Researcher: The site on this thioredoxin-dependent peroxiredoxin from Rhodobacterales mixes oily side chains with charges and amides. How does a small helical binder cover the first without burying the others unpartnered?

The target is MSNKLTVGNQFPNFKLEASNDKYITNKSFQKEITIVFIYPKNNTGGCTKECIEFSNLVQDFKIFNAEVFGLSKDPIISHKKFIEKNNLKITLISDPNLELIPAVGAWVKKMMYGKEYMGSERTTLMLYNNKITHIWRKVKVNGHAEEVLKACQSAFNKGNN

The starting minibinder, of 64 residues, is QESEREQAERQVRYAREMLEMTREQLREAERRGGSAPQLERLRKNVRYLAGALQDPQERLRELQ

In silico complex, binder last:
């Protein structure tokens, strides 16, 4: 049976180190809206593009009372170097022991060079007050960060009702 | 290839549009006698958006 989160579920409990030298839990989310985007690995072409595109929109997300976190299994030292190299303005969460990535259904079978292996599926979750309101699975990077921003604006507007 | 100035202009526009919309929603809710939780939420969001406008406005002034 598939163990997948769905819209309406609470975000899984976690405690993980982040690139801002703090431990982050689901209780640490300070904005009404939280974006967690999961990417496979630092320093690859698609992952770098995704992080840059979200980073360029951090201030736009803030207007809609939202904060953005990236999540990968890379160690924290790799996150810090990746941020410095690309001048990223986002906080990256480190999940080297795979505590959170599988819990959100983003740890899947992949194929590389004819071999099957487990890896991170590009996934984005949007939370409104810690409750999942949107899930994007099998994300294609082009245009994705802007798509999430539009959903965030819509969620902010709905919160006014 | 959006410039820093264009980013700030977009952000000012977004914040202003949302602030105007939220203020109108608050005025309408006050006229209708909206619930206390709704009014509190709208007032909070008006304050939030007014504050969120400051940073991009300052950046835009600095880039001119």

Modeller: It lays two helices across the target's I63, F64 and F156, with polar contacts reaching to D60 on one side and N160 on the other. Every structure and effect on binding here is a model's prediction, and none is measured.

Researcher: What about mutating the binder's M to Y at position 18, T to R at 22 and L to F at 42?

Modeller: M18 rests on the target's F64, F156 and N157, while T22 hydrogen-bonds to its N160 and L42 leans on that same residue. The candidate ranks far worse, with no reliable placement on the target. Three larger side chains may crowd the interface, but none can be singled out.

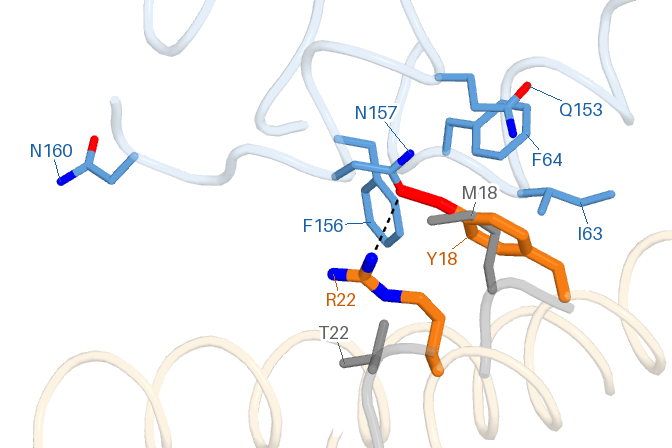
Binder mutations M18Y and T22R near target F64, F156, N157 and N160, with old side chains gray, new ones orange and target residues blue. Only one of the repeated predictions is pictured each time, with dashes for its possible hydrogen bonds; the text counts only contacts that most of the models share.

Researcher: And L to E at position 42, Y to H at 48 and D to E at 55?

Modeller: L42 touches target N160, Y48 meets N65 and the K62 backbone, and D55 grazes K62. This is a poorer predicted binder. H48 adds backbone hydrogen bonds and E55 grazes target Q59, but E42 has no lasting partner and binder Q11 loses target D60. Those losses may outweigh the gains.

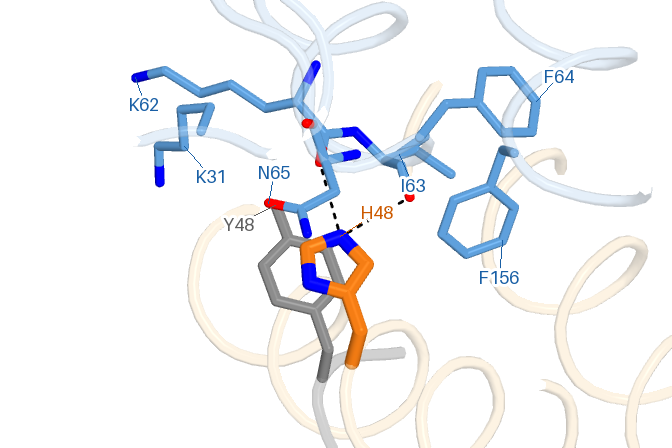
Y48H with target K62, I63, N65 and F156.

Researcher: Suppose we take R to N at position 10, Y to F at 14 and A to F at 52.

Modeller: R10 forms a salt bridge with target D60, Y14 lies against F64, and A52 only brushes I63. The set is predicted to weaken binding. Both phenylalanines reach target I63, but N10 contacts nothing steadily, so extra packing perhaps cannot repay the lost bridge.

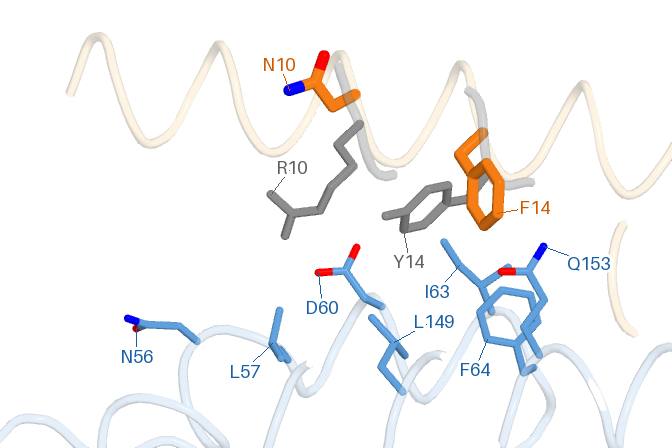
Y14F and R10N with target D60, I63 and F64.

Researcher: What does Y to H at position 14 do alone?

Modeller: It replaces the ring lying on target F64, and it ranks worse. H14 just skims target I63, and binder T22 and Q25 lose their hydrogen bonds to N160. The smaller, more polar ring probably covers this oily patch less well.

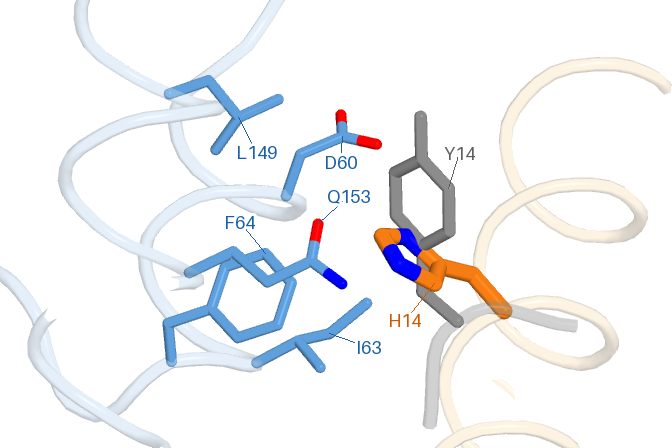
Y14H with target D60, I63 and F64.

Researcher: How about R to K at position 41?

Modeller: R41 lies on target G159 and hydrogen-bonds to the backbone there and at N161. The mutation is predicted to be advantageous, giving a new best design so far. K41 forms a salt bridge with target E32 and a hydrogen bond to Y128. Its compact charged tip seems to suit that pair.

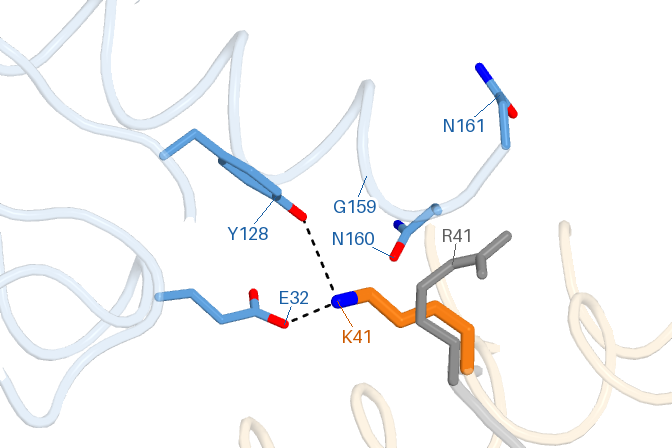
R41K with target E32, Y128, G159 and N161.

Researcher: With K41 in place, what about L to E at position 49?

Modeller: L49 sits against target F156. Predicted binding is greatly diminished, and the complex has no dependable arrangement. A carboxylate pressed against that ring would probably shed water without gaining a partner.

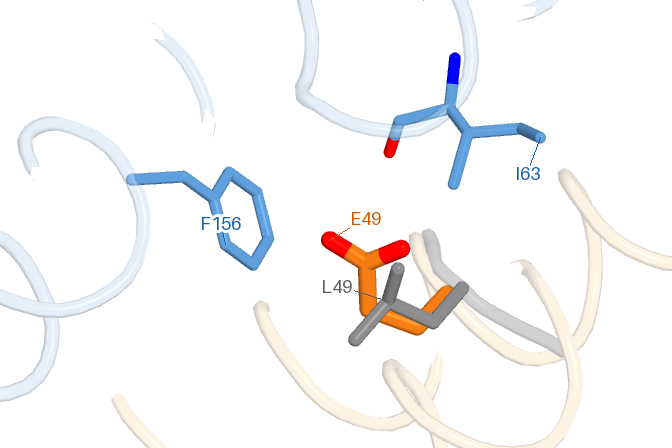
L49E, overlaid on the earlier design's pose, with target I63 and F156.

Researcher: And R to Q at position 10?

Modeller: R10 supplies a salt bridge to target D60. This candidate ranks far worse. Q10 finds no stable contact, and binder Q11 and Y14 lose D60 as well, suggesting that the charge pair holds this stretch of helix in place.

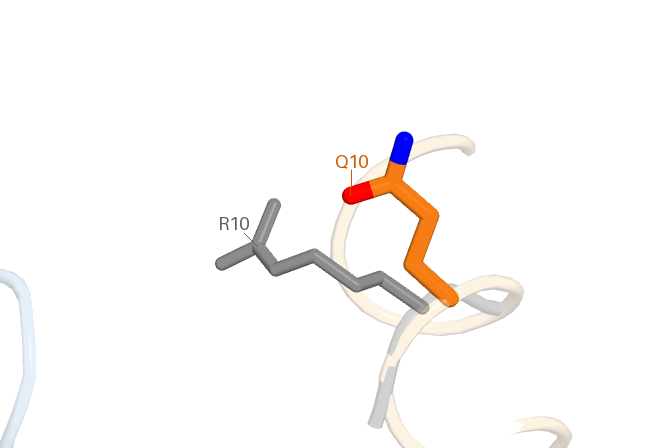
R10Q, with the old binder overlaid on the new pose and no target residue near enough to draw.

Researcher: Take Q to G at position 11, T to V at 22 and L to E at 42.

Modeller: Q11 packs against target Q59 and D60, hydrogen-bonding to the latter, while T22 and L42 meet N160. Together the mutations are predicted to be very damaging. The binder shifts, G11 and E42 have no firm contacts, V22 grazes target F156, and R10 loses its bridge. Glycine may also loosen the helix, though the blame cannot be divided.

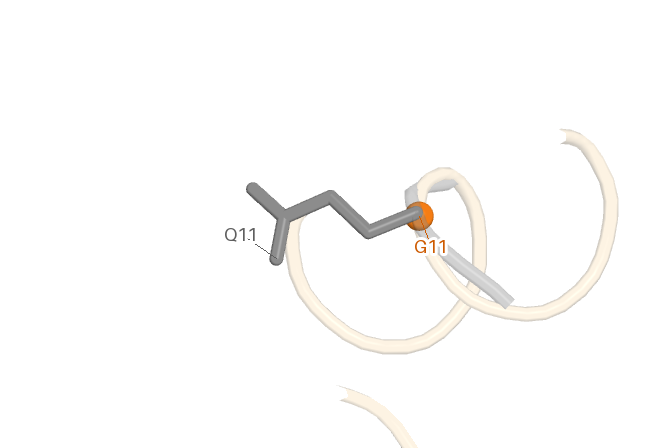
Q11G, with the old binder overlaid on the new pose and no target residue within drawing range.

Researcher: What of Y to R at position 14 with D to E at 55?

Modeller: Y14 now lies on target D60 and F64, and D55 has no regular partner. The pair is predicted to strengthen binding, and both are kept. R14 covers target D60, I63 and F64 and forms a salt bridge with D60, while E55 only grazes Q59. Arginine plausibly serves both the oily patch and the acid, though its effect is not isolated.

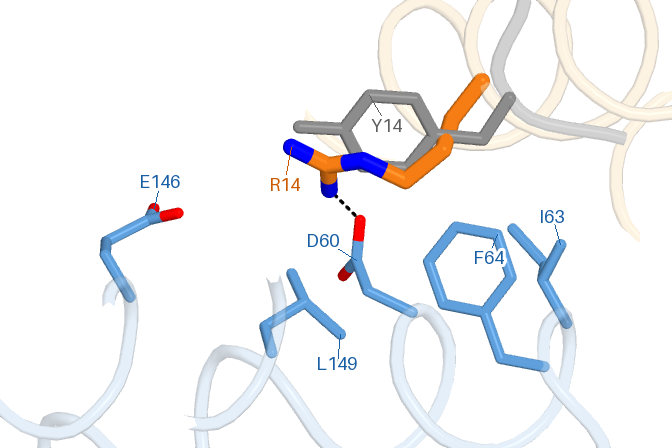
Y14R with target D60, I63 and F64.

Researcher: Then E to Q at position 6, L to I at 42 and P to F at 56?

Modeller: L42 now rests on target N157, and the other two have no steady contacts. The ranking is about level, so the best design so far stands. Q6 stays free, I42 meets target N160, and F56 covers Q59 and I63. Contacts lost by binder R14 and T22 may offset this.

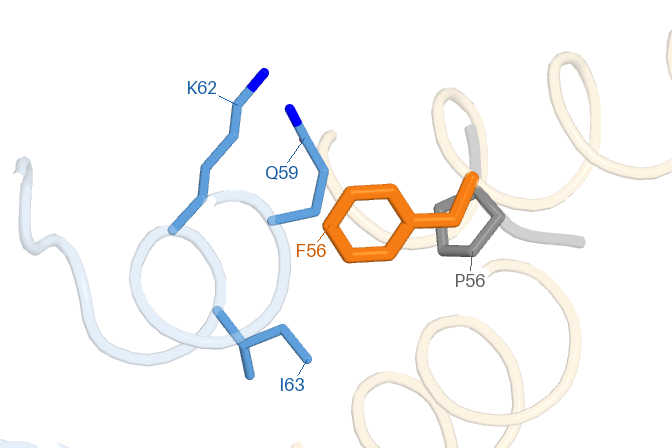
P56F with target Q59, K62 and I63.

Researcher: How does R to K at position 14 fare?

Modeller: R14 has that bridge to target D60 and packs against D60, I63 and F64. Lysine makes a far poorer predicted binder. It keeps the bridge but loses the packing, so charge alone appears insufficient. Arginine's broad, flat end probably matters too.

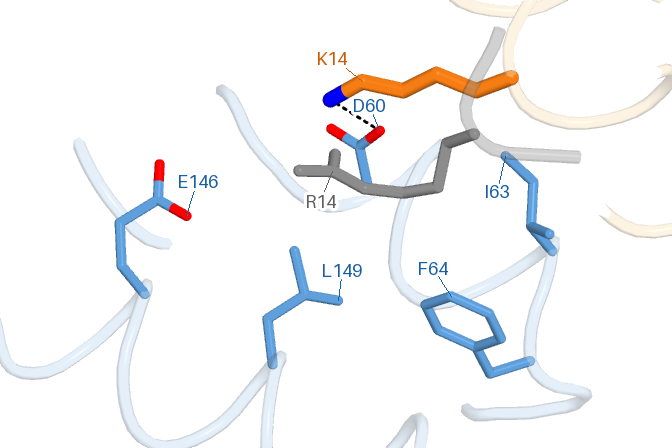
R14K with target D60, I63 and F64.

Researcher: And S to T at position 3 with P to A at 37?

Modeller: Neither old residue holds on to the target. The mutations are predicted to be tolerated, with no clear gain, and are not kept. The replacements also stay off the target, which likely explains it.

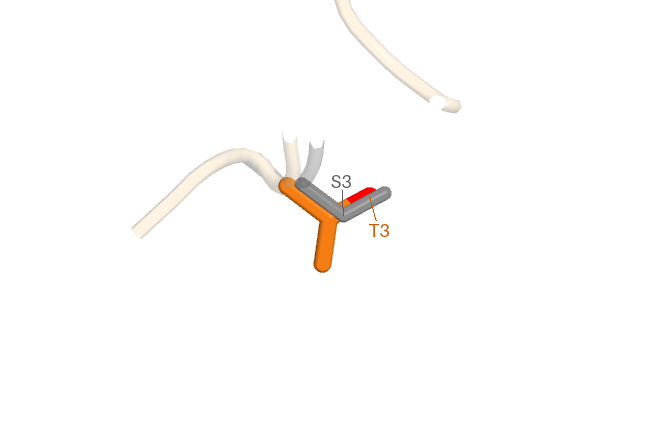
S3T, with no target residue close enough to show.

Researcher: Consider Q to M at position 7, M to Q at 18 and L to I at 42.

Modeller: Q7 has no fixed partner, M18 lies on target F64, Q153 and F156, and L42 on N157. This ranks better and becomes the best design so far. M7 reaches target N56 and I42 meets N160. Q18 packs against target I63, F64 and F156 while hydrogen-bonding to Q153 and N157. Glutamine seems suited to this border between oily and polar surface, but the three share the credit.

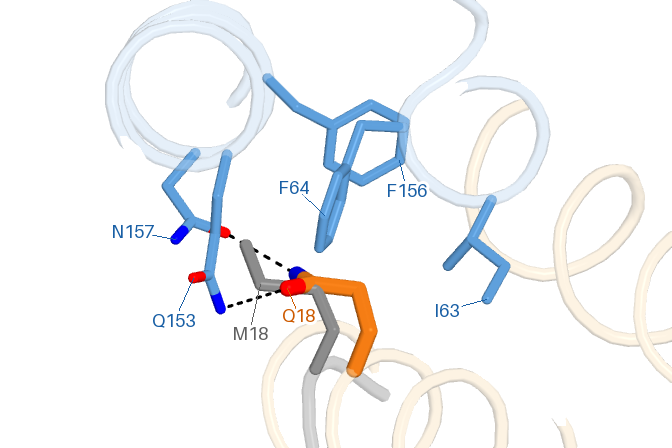
M18Q with target I63, F64, Q153, F156 and N157.

Researcher: What about Q to M at position 25 and E to R at 55?

Modeller: Q25 hydrogen-bonds to target N160 and the N157 backbone, and E55 by now pairs with K62. Binding is predicted to weaken sharply, and no trustworthy pose emerges. Methionine cannot replace those hydrogen bonds, and arginine could repel target K62. Either or both may be responsible.

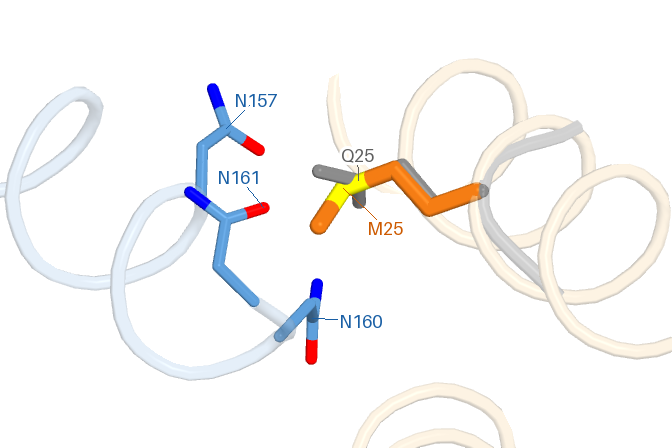
Q25M, overlaid on the earlier design's pose, with target N157, N160 and N161.

Researcher: And E to Q at position 6, Y to H at 48 and E to A at 58?

Modeller: Y48 rests on target N65 and hydrogen-bonds to K31 and the K62 backbone, while E6 and E58 are unengaged. Predicted binding is essentially unchanged, and nothing is carried forward. Q6 and A58 remain free. H48 bonds to the backbone of target K62 and I63, so it may do enough of tyrosine's job.

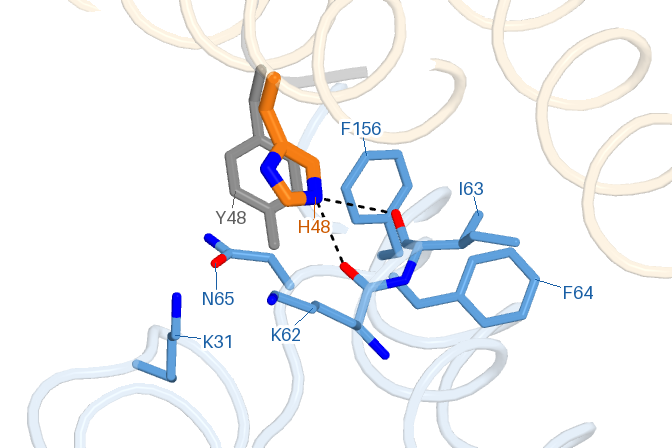
Y48H with target K31, K62, I63 and N65.

Researcher: What happens with R to H at position 10?

Modeller: R10 is still paired with target D60. The mutation is predicted to diminish binding. H10 makes no sustained contact, and binder M7 comes off target N56. Like asparagine and glutamine, histidine presumably lacks the reach and dependable positive charge.

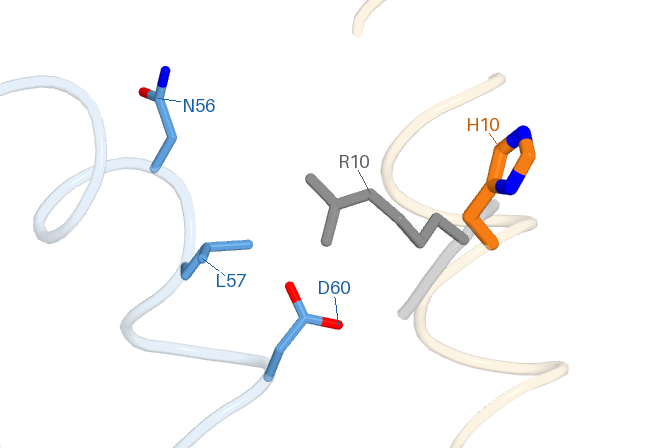
R10H with target N56, L57 and D60.

Researcher: How about M to I at position 21 with P to F at 56?

Modeller: M21 only skims target Q153 and N157, and P56 has no consistent contact. The pair is predicted to boost binding, and both are kept. I21 remains marginal, F56 covers target Q59 and I63, and binder R14 gains a bridge to E146 and packing on L149. The ring may help, but it also appeared in a candidate that ranked level, so it cannot claim the gain alone.

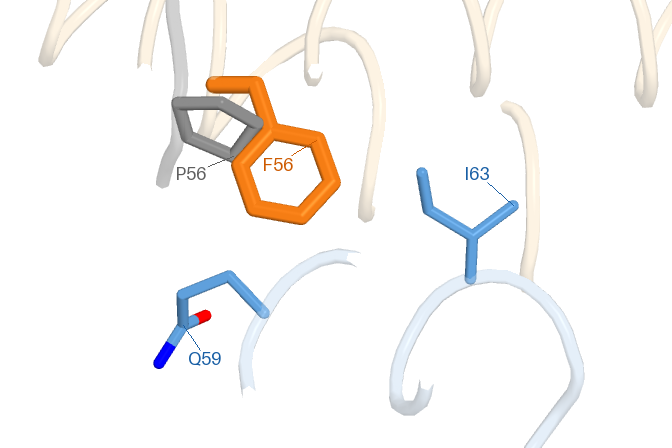
P56F with target Q59 and I63.

Researcher: And K to E at position 41 with Y to A at 48?

Modeller: K41 pairs with target E32 and bonds to Y128 and the G159 backbone, while Y48 meets N65 and the K62 backbone. The candidate ranks worse. E41 puts a negative charge beside target E32, and A48 loses its hold. Repulsion and lost contact could both contribute.

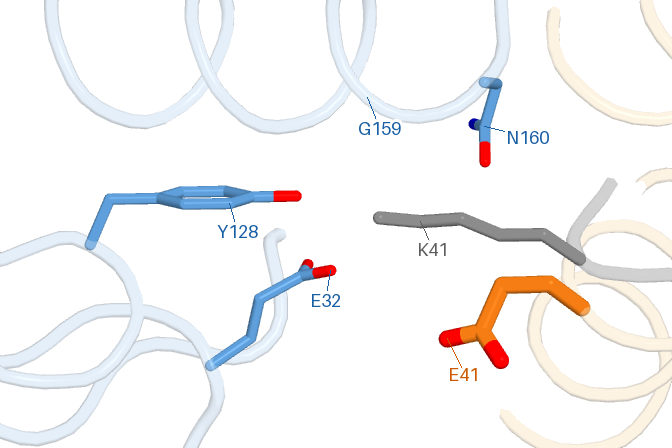
K41E with target E32, Y128 and G159.

Researcher: Which design comes out best overall, and what does this target want?

Modeller: The best is the candidate that adds I21 and F56 to the retained M7, R14, Q18, K41, I42 and E55. It ranks far better than the start, with a confidently predicted interface.

Its sequence is QESEREMAERQVRRAREQLEITREQLREAERRGGSAPQLEKIRKNVRYLAGALQEFQERLRELQ

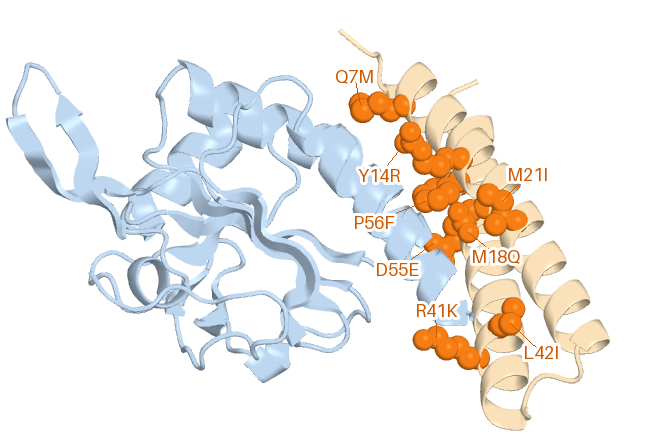
The whole final complex, with the target pale blue, the binder pale orange and side chains that differ from the start as orange spheres.

The predictions favor a covered oily center with matched polar partners around it. Single mutations give the clearest support for four binder positions: arginine at 10 for target D60, arginine at 14 to reach the acids while lying across I63 and F64, lysine at 41 for E32 and Y128, and a nonpolar leucine at 49 against F156.

Less directly, they favor glutamine at binder positions 18 and 25 for the target's Q153, N157 and N160, a residue at 48 that can hydrogen-bond to the K62 backbone, and nonpolar side chains at 7, 42 and 56 along the edges.

They argue against losing the charge at binder position 10, putting lysine or histidine at 14, or placing an acid at 49. From combined mutations only, they also caution against acids at 41 and 42, glycine at 11, and enlarging 18, 22 and 42 together.